# Mutating a nanobody against a Halogranum zinc finger protein

A tyrosine, with its broad ring and polar tip, follows a proline and a methionine in one loop of our target, a small CPxCG-related zinc finger protein from Halogranum. Nearby strands mix hydrophobic and acidic side chains. The binder is a nanobody of 114 residues.

Target sequence: MKVKYRVTNPESPEPDYEAVETVPCCQECLDAWERETFTFEAGVDLDTDESVAIVCVRAYERTDEGEFESALPMYYCPFCGTGILCVEVDD

Starting binder: QVQLVETGGGLVQPGGSLRLSCTASGFTLPVFSTTWYRQAPGKQRELVAVIFYSGGRTNYTDSVRGRFTISRDNTKNMVYLQMNSLKPEDTAVYYCNVNLGDSWGQGTQVTVSS

Folding the sequences together gives this model.
């Protein structure tokens, strides 16, 4: 899976990482993106202080008060095993 | 080595405020989210709030929405939970967690008592 993304407000302490094009590796991957099962996130490497782009699976934990939305990082497509590549676009 | 350190707990009267801090270190994978949990005696650990690195997006459980605020400072490894209008039912040990992982700190005790 390849995700092309753009960073907006890069000088912000909380820059936005936006996926602008997704090249799915399989039909199940495409379906997951269209249903918003997969999310595009950013993270920070604590050793280098560098921001990185990450694809996550949207997760929900049931609580006594309802559902709590969260996310888990993915490094490979869970359906076909193809590696996930995130590429920043300049345009 | 992975370490999570929670601080800022204490004894406070109902209606009071506390600010909890979470420091994370020793992670080899990027940190994309930090979550606060809490556990009262005899209960399961429950989710409280999450902050994502991208765009500073946050979410809260309904019982704390509007009273608690999760935030991150510019050092990227400090996450806060500002707790206002505290109630006795907020009494618990509070834990932070990174990337919904398996590593846990000692937690910090919050006691709200009349």
């Amino acid at each position: 899976m390849k995700v092309k993304y753009r960073v907006t407000n890069p000088e912000s302490p909380e820059p936005d990482y936006e996926a602008v094009e997704t090249v799915p590796c399989c039909q199940e991957c495409l379906d997951a993106w269209e249903r918003e099962t997969f999310t595009f996130e950013a993270g920070v490497d604590l050793d280098t202080d560098e921001s990185v782009a990450i694809v996550c699976v949207r997760a929900y934990e049931r609580t006594d008060e309802g559902e709590f939305e969260s996310a888990l990082p993915m490094y490979y497509c869970p359906f076909c095993g193809t590696g996930i590549l995130c590429v920043e676009v300049d345009d | 080595q992975v370490q999570l350190v929670e601080t800022g707990g204490g004894l406070v009267q109902p209606g009071g405020s506390l600010r909890l801090s979470c420091t994370a270190s020793g992670f080899t994978l990027p940190v994309f989210s930090t979550t606060w949990y809490r556990q009262a005696p005899g209960k399961q650990r429950e989710l409280v709030a999450v902050i994502f690195y991208s765009g500073g997006r946050t979410n809260y459980t309904d019982s704390v929405r509007g009273r608690f605020t999760i935030s991150r400072d510019n050092t990227k490894n400090m996450v806060y939970l500002q707790m206002n209008s505290l109630k006795p039912e907020d009494t618990a040990v509070y834990y932070c967690n990174v990337n919904l992982g398996d590593s846990w700190g000692q937690g910090t005790q919050v006691t709200v008592s009349s």

All structures and binding outcomes here are computed rather than measured. Numbering runs sequentially along each chain and follows no antibody scheme. Each step mutates the current lead, initially the starting binder, which the model cannot place on the target with confidence.

## Step 1: P30->L

With P30->L in CDR1, predicted association is disfavored relative to the current lead. Leucine frees the backbone that proline restrains, but neither version docks reliably, so no contact explains the loss.

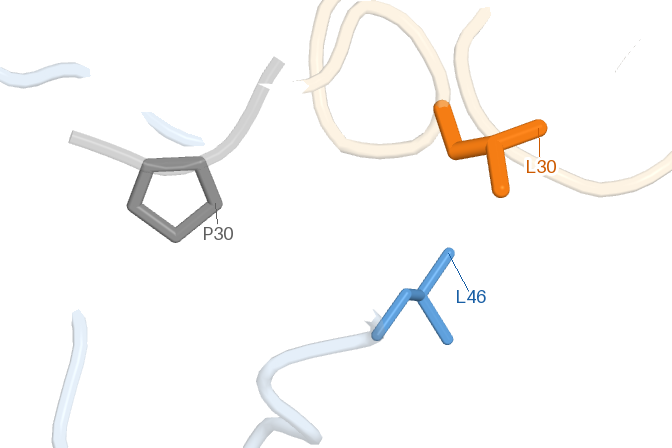
P30->L near target L46, old binder overlaid on the new pose, with the old side chain gray, the new one orange and target residues blue. In every panel, a dashed line is a polar contact in that particular model; the discussion ignores those that don't recur across predictions.

## Step 2: L29->Y

The predicted consequence of L29->Y is roughly preserved binding. This CDR1 position gains an aromatic ring and a hydroxyl, yet the pose stays uncertain and we keep leucine.

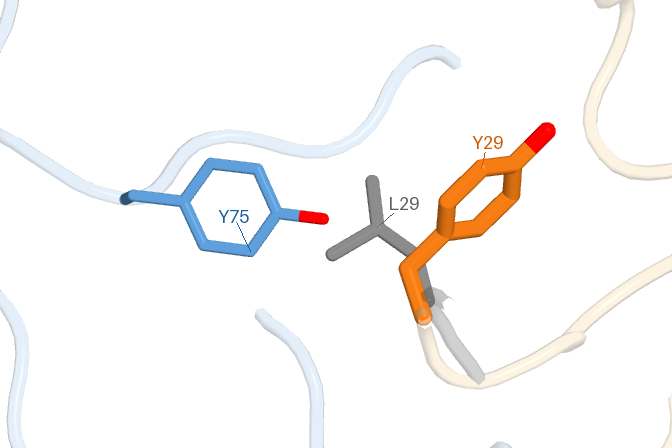
L29->Y with target Y75.

## Step 3: V50->H

V50->H may render the binder less potent than the current lead, the model predicts. A polar ring replaces a small hydrophobic side chain at the start of CDR2, and the placement remains unresolved.

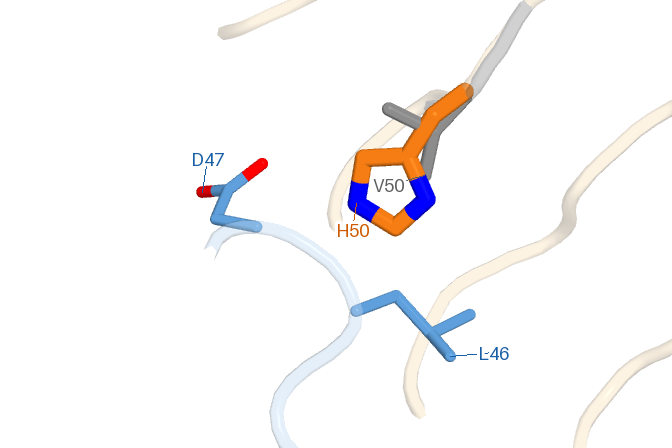
V50->H near target L46 and D47, old binder overlaid on the new pose.

## Step 4: V31->R

With V31->R included, the binder is expected to underperform the current lead. Adding positive charge to CDR1 sounds sensible against an acidic target, but it yields no dependable pose.

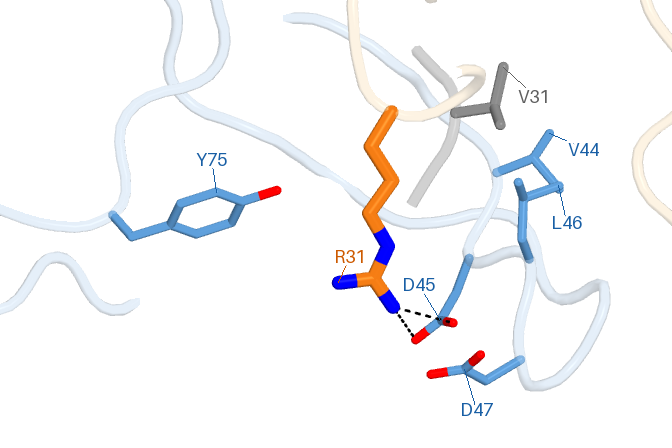
V31->R with target V44, D45, L46, D47 and Y75.

## Step 5: S54->R

Given S54->R, the model expects diminished binding. A short hydroxyl side chain in CDR2 becomes long and cationic, with no trustworthy contacts to tell us why that hurts.

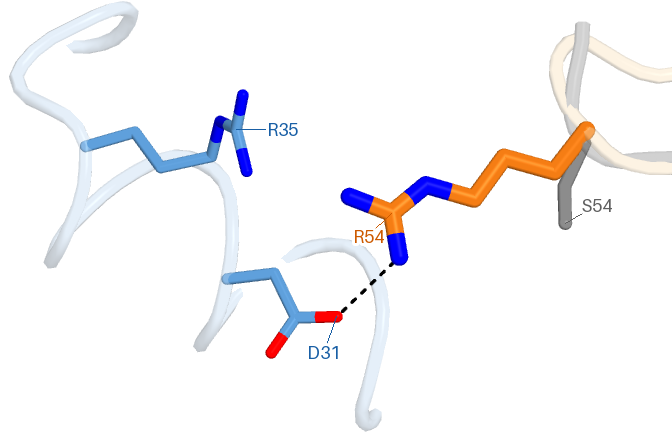
S54->R near target D31 and R35, old binder overlaid on the new pose.

## Step 6: Y53->F/R57->K

For the binder carrying Y53->F/R57->K, computed association is less favorable than for the current lead. Both CDR2 mutations are conservative, although each reduces hydrogen-bonding capacity. Docking is still uncertain, and we cannot separate their effects.

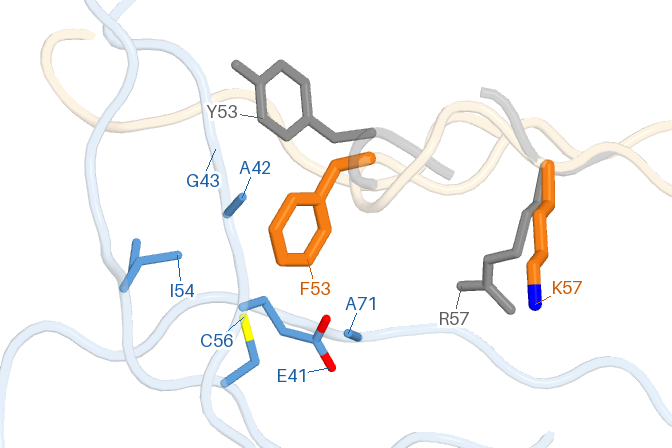
Y53->F/R57->K with target E41, A42, G43, I54, C56 and A71.

## Step 7: F52->R

F52->R has the predicted effect of weakening binding. CDR2 trades an aromatic face for a flexible charged group, and neither version has a settled position on the target.

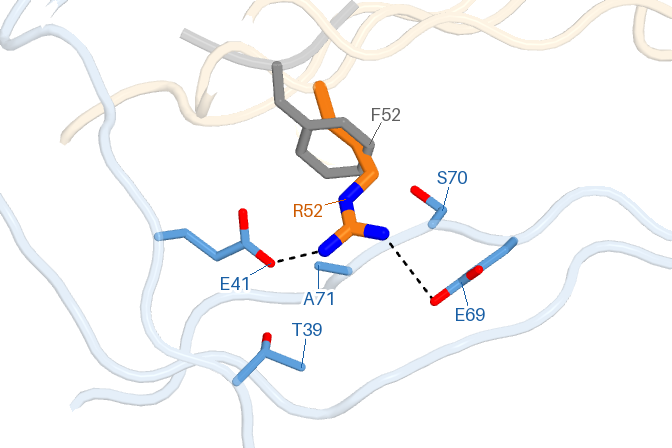
F52->R with target T39, E41, E69, S70 and A71.

## Step 8: S54->V/N59->L

S54->V/N59->L may lower potency relative to the current lead, by prediction. Two polar CDR2 residues become hydrophobic, but the extra nonpolar surface finds no reliable partner.

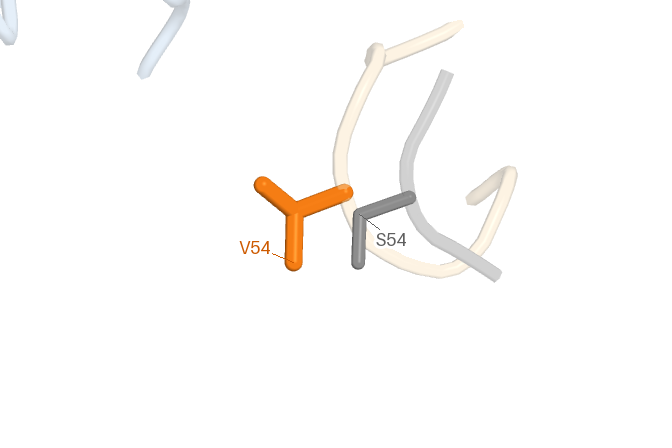
S54->V, old binder overlaid on the new pose, with no target residue close enough to draw.

## Step 9: G55->H/R57->S

As long as G55->H/R57->S is present, the binder is predicted to trail the current lead. CDR2 loses a flexible glycine and a positive charge. Either could matter, and the pose is too uncertain to decide.

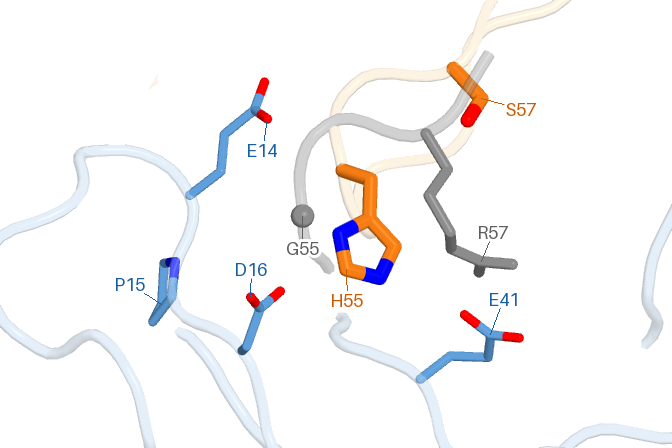
G55->H/R57->S with target E14, P15, D16 and E41.

## Step 10: V50->M

Given V50->M, we expect essentially unaltered binding. Methionine keeps this CDR2 position nonpolar, which may be why it is tolerated where histidine is not. The pose remains unsettled, and valine stays.

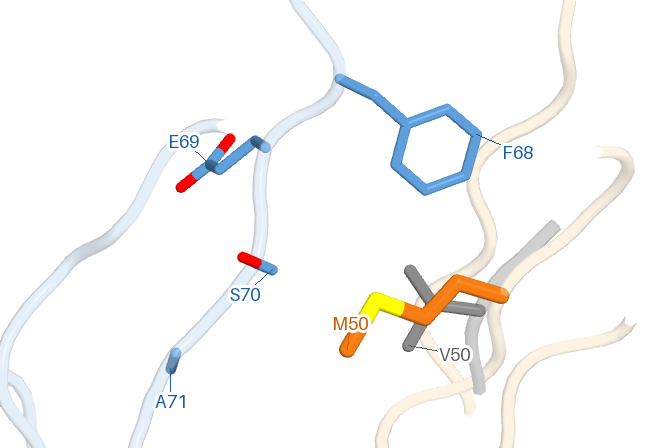
V50->M with target F68, E69, S70 and A71.

## Step 11: F52->Y/G55->V

With F52->Y/G55->V, modelled association is disfavored against the current lead. One CDR2 mutation adds a hydroxyl and the other restricts the backbone. No reliable contacts point to either as the cause.

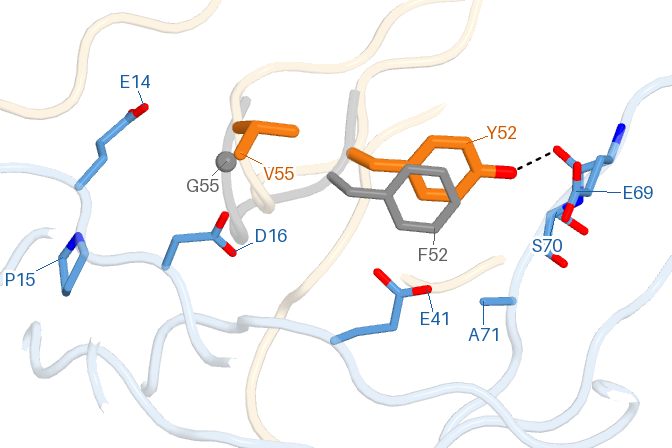
F52->Y/G55->V with target E14, P15, D16, E41, E69, S70 and A71.

## Step 12: P30->A/T35->L

The computed consequence of P30->A/T35->L is weakened binding, again without credible docking. Both CDR1 variants lacking P30 fare worse, so its rigidity may be useful, although T35->L confounds this case.

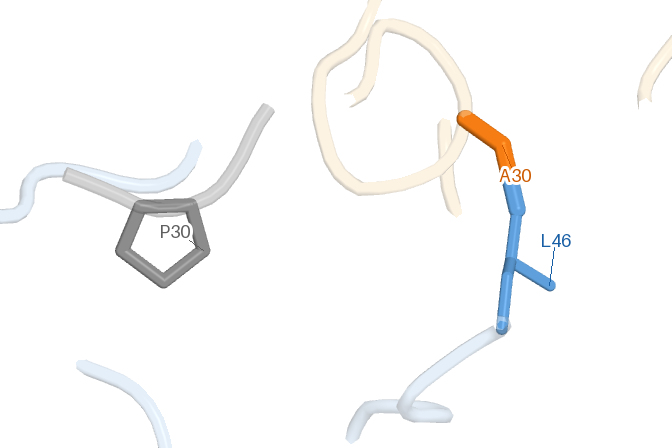
P30->A near target L46, old binder overlaid on the new pose.

## Step 13: F32->L/Y53->F

F32->L/Y53->F is predicted to leave the binder about as potent as the current lead. CDR1 loses a ring and CDR2 a hydroxyl, and the pair is not kept. Tolerance in a binder with no settled pose says little about a formed interface.

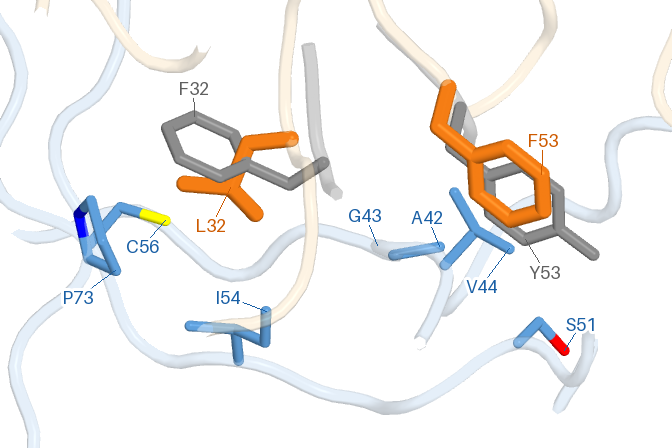
F32->L/Y53->F with target A42, G43, V44, S51, I54, C56 and P73.

## Step 14: G56->S/R57->Y

Carrying G56->S/R57->Y, the binder is expected to fall behind the current lead. Its placement is still unclear. All three variants that replace R57 in CDR2 do worse, suggesting a role for arginine, but each includes a second mutation.

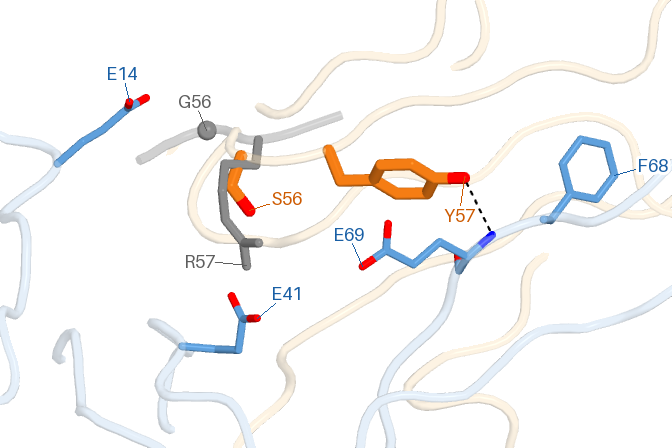
G56->S/R57->Y with target E14, E41, F68 and E69.

## Step 15: S33->M

Given S33->M, the model expects improved binding, and this design becomes the current lead. The serine version has no reliable pose, whereas the CDR1 methionine lightly brushes target S70 and A71. A long, pliable side chain plausibly suits these small strand residues, though such light contact hardly explains the whole gain.

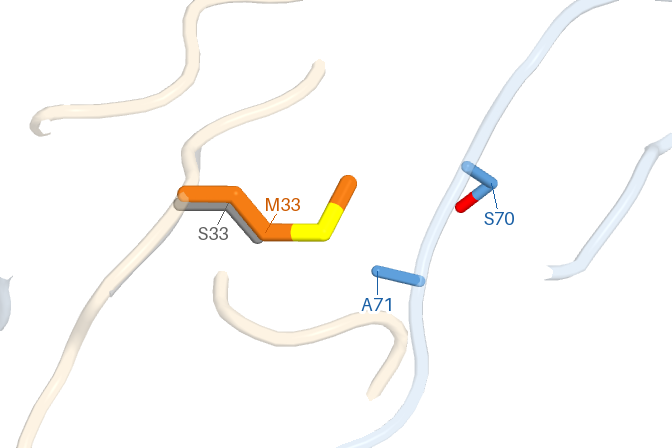
S33->M with target S70 and A71.

## Step 16: S54->K/L100->N

For the binder carrying S54->K/L100->N, predicted association is favored over the current lead, and both mutations are carried forward.

In CDR2, S54 rests against target E41 and A42. Lysine keeps those contacts and adds hydrogen bonds to the backbone of target Y17 and F40, as its long reach and terminal amine allow. In CDR3, asparagine lies against target L72 just as leucine does.

Elsewhere, binder F52 gains packing with target E69, while binder G55 loses a backbone hydrogen bond to target P15 and binder N77 leaves target L46. The lysine's bonds are an appealing explanation, but no variant isolates them. Arginine here is unfavorable in step 5, so charge alone seems insufficient.

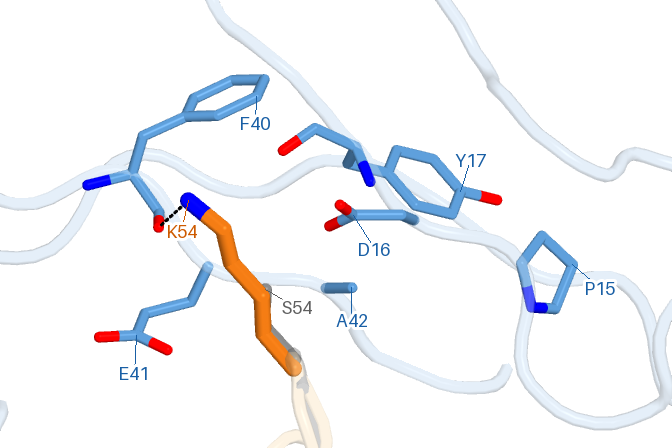
S54->K with target P15, D16, Y17, F40, E41 and A42.

## Step 17: L29->Y/G55->R

The predicted consequence of L29->Y/G55->R is greatly strengthened binding, and the pair enters the current lead.

In CDR1, L29 touches only target Y75. Tyrosine spreads across target I54, P73, M74 and Y75 and hydrogen-bonds to the backbone of target V55 and M74. A polar-tipped ring suits a hydrophobic patch bordered by accessible backbone. In CDR2, G55 has no steady partner, whereas arginine lies against target D16 and forms a salt bridge with it. Binder P30 also gains target G43, and binder F32 loses target E41.

Recall that L29->Y alone is neutral in step 2. The tyrosine may help only once the binder is seated, or the arginine may supply much of the gain.

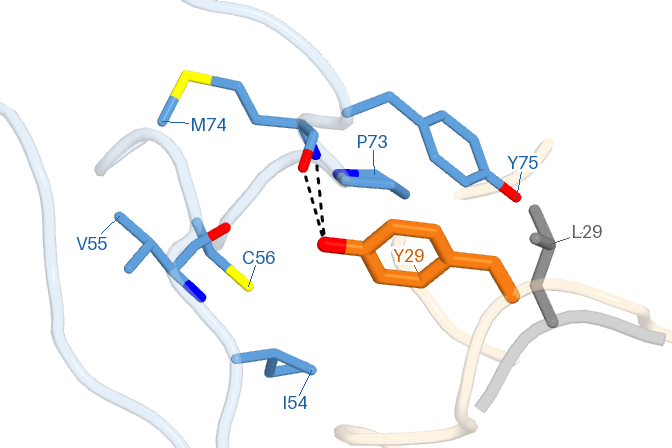
L29->Y with target I54, V55, C56, P73, M74 and Y75.

## Step 18: K54->R/N99->L

K54->R/N99->L may render the binder far less potent than the current lead, according to the model, and is dropped.

In CDR2, arginine retains the lysine's backbone bonds to target Y17 and F40 and its packing on E41 and A42, while adding packing on Y17 and F40. In CDR3, N99 grazes target A71 and P73, but leucine holds no steady contact. Binder F32 regains target E41.

Farther away, binder Y29 loses both backbone hydrogen bonds and its contact with target P73. Either mutation might shift the binder enough to unseat it. Notice that a mutated residue can gain contacts while the design as a whole suffers.

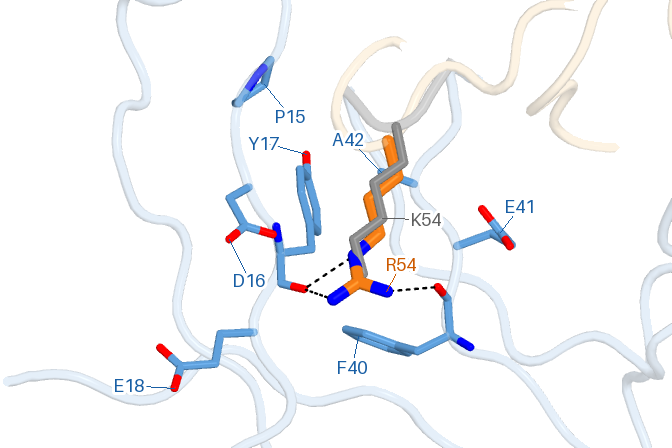
K54->R with target P15, D16, Y17, E18, F40, E41 and A42.

## Step 19: F32->L/F52->K

With F32->L/F52->K included, the binder is expected to underperform the current lead by a wide margin, so neither mutation is kept.

In CDR1, F32 covers target I54, C56, A71 and P73, while the smaller leucine reaches only I54 and P73. In CDR2, lysine gives up the ring's packing on target E69 and S70 for a salt bridge to target E41. Binder Y53 gains contacts with target A42, G43 and S51, but binder Y29 again loses both backbone bonds, along with its packing on target M74.

The new salt bridge appears not to repay these losses. We cannot divide the blame, although F52->R is also unfavorable and F32->L is tolerated alongside Y53->F in the undocked binder.

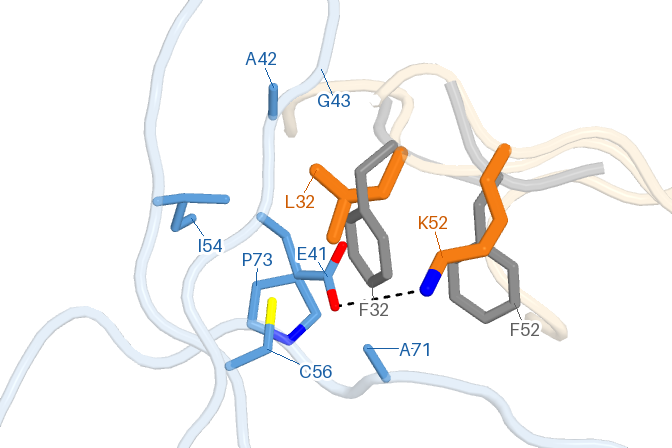
F32->L/F52->K with target E41, A42, G43, I54, C56, A71 and P73.

## What the target wants from a binder

The best design is that of step 17, carrying L29->Y/S33->M/S54->K/G55->R/L100->N. It is predicted to bind far better than the starting binder, and its interface is modelled with confidence.

Final binder: QVQLVETGGGLVQPGGSLRLSCTASGFTYPVFMTTWYRQAPGKQRELVAVIFYKRGRTNYTDSVRGRFTISRDNTKNMVYLQMNSLKPEDTAVYYCNVNNGDSWGQGTQVTVSS

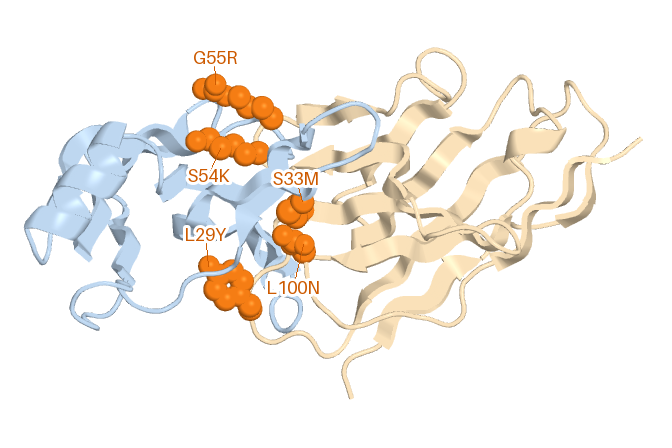
The final complex, with the target pale blue, the binder pale orange and side chains that differ from the start as orange spheres.

The predictions favor a largely hydrophobic CDR1. Binder Y29 and F32 cover the patch around target I54 and P73, with the tyrosine also bonding to the backbone. Binder P30 lies against target G43, V52 and I54, binder V31 pairs its backbone with target V44, and binder M33 rests on target S70 and A71.

In CDR2, they favor an aromatic F52 against target E69 and S70, and long cationic side chains where partners are within reach. Binder K54 bonds to the backbone of target Y17 and F40, binder R55 pairs with target D16, and binder R57 bridges target E41 and E69. In CDR3, the small polar N100 hydrogen-bonds to target S70. Framework residues Y37, L47 and T61 extend the interface toward target E61, E65 and F68, although no step tests them.

The predictions discourage replacing binder P30, F52 or R57, and putting arginine at binder position 31 or 54, though much of that evidence comes from paired mutations or uncertain poses. Above all, they favor keeping binder Y29 seated, since both large predicted losses coincide with the loss of its hydrogen bonds to the target backbone.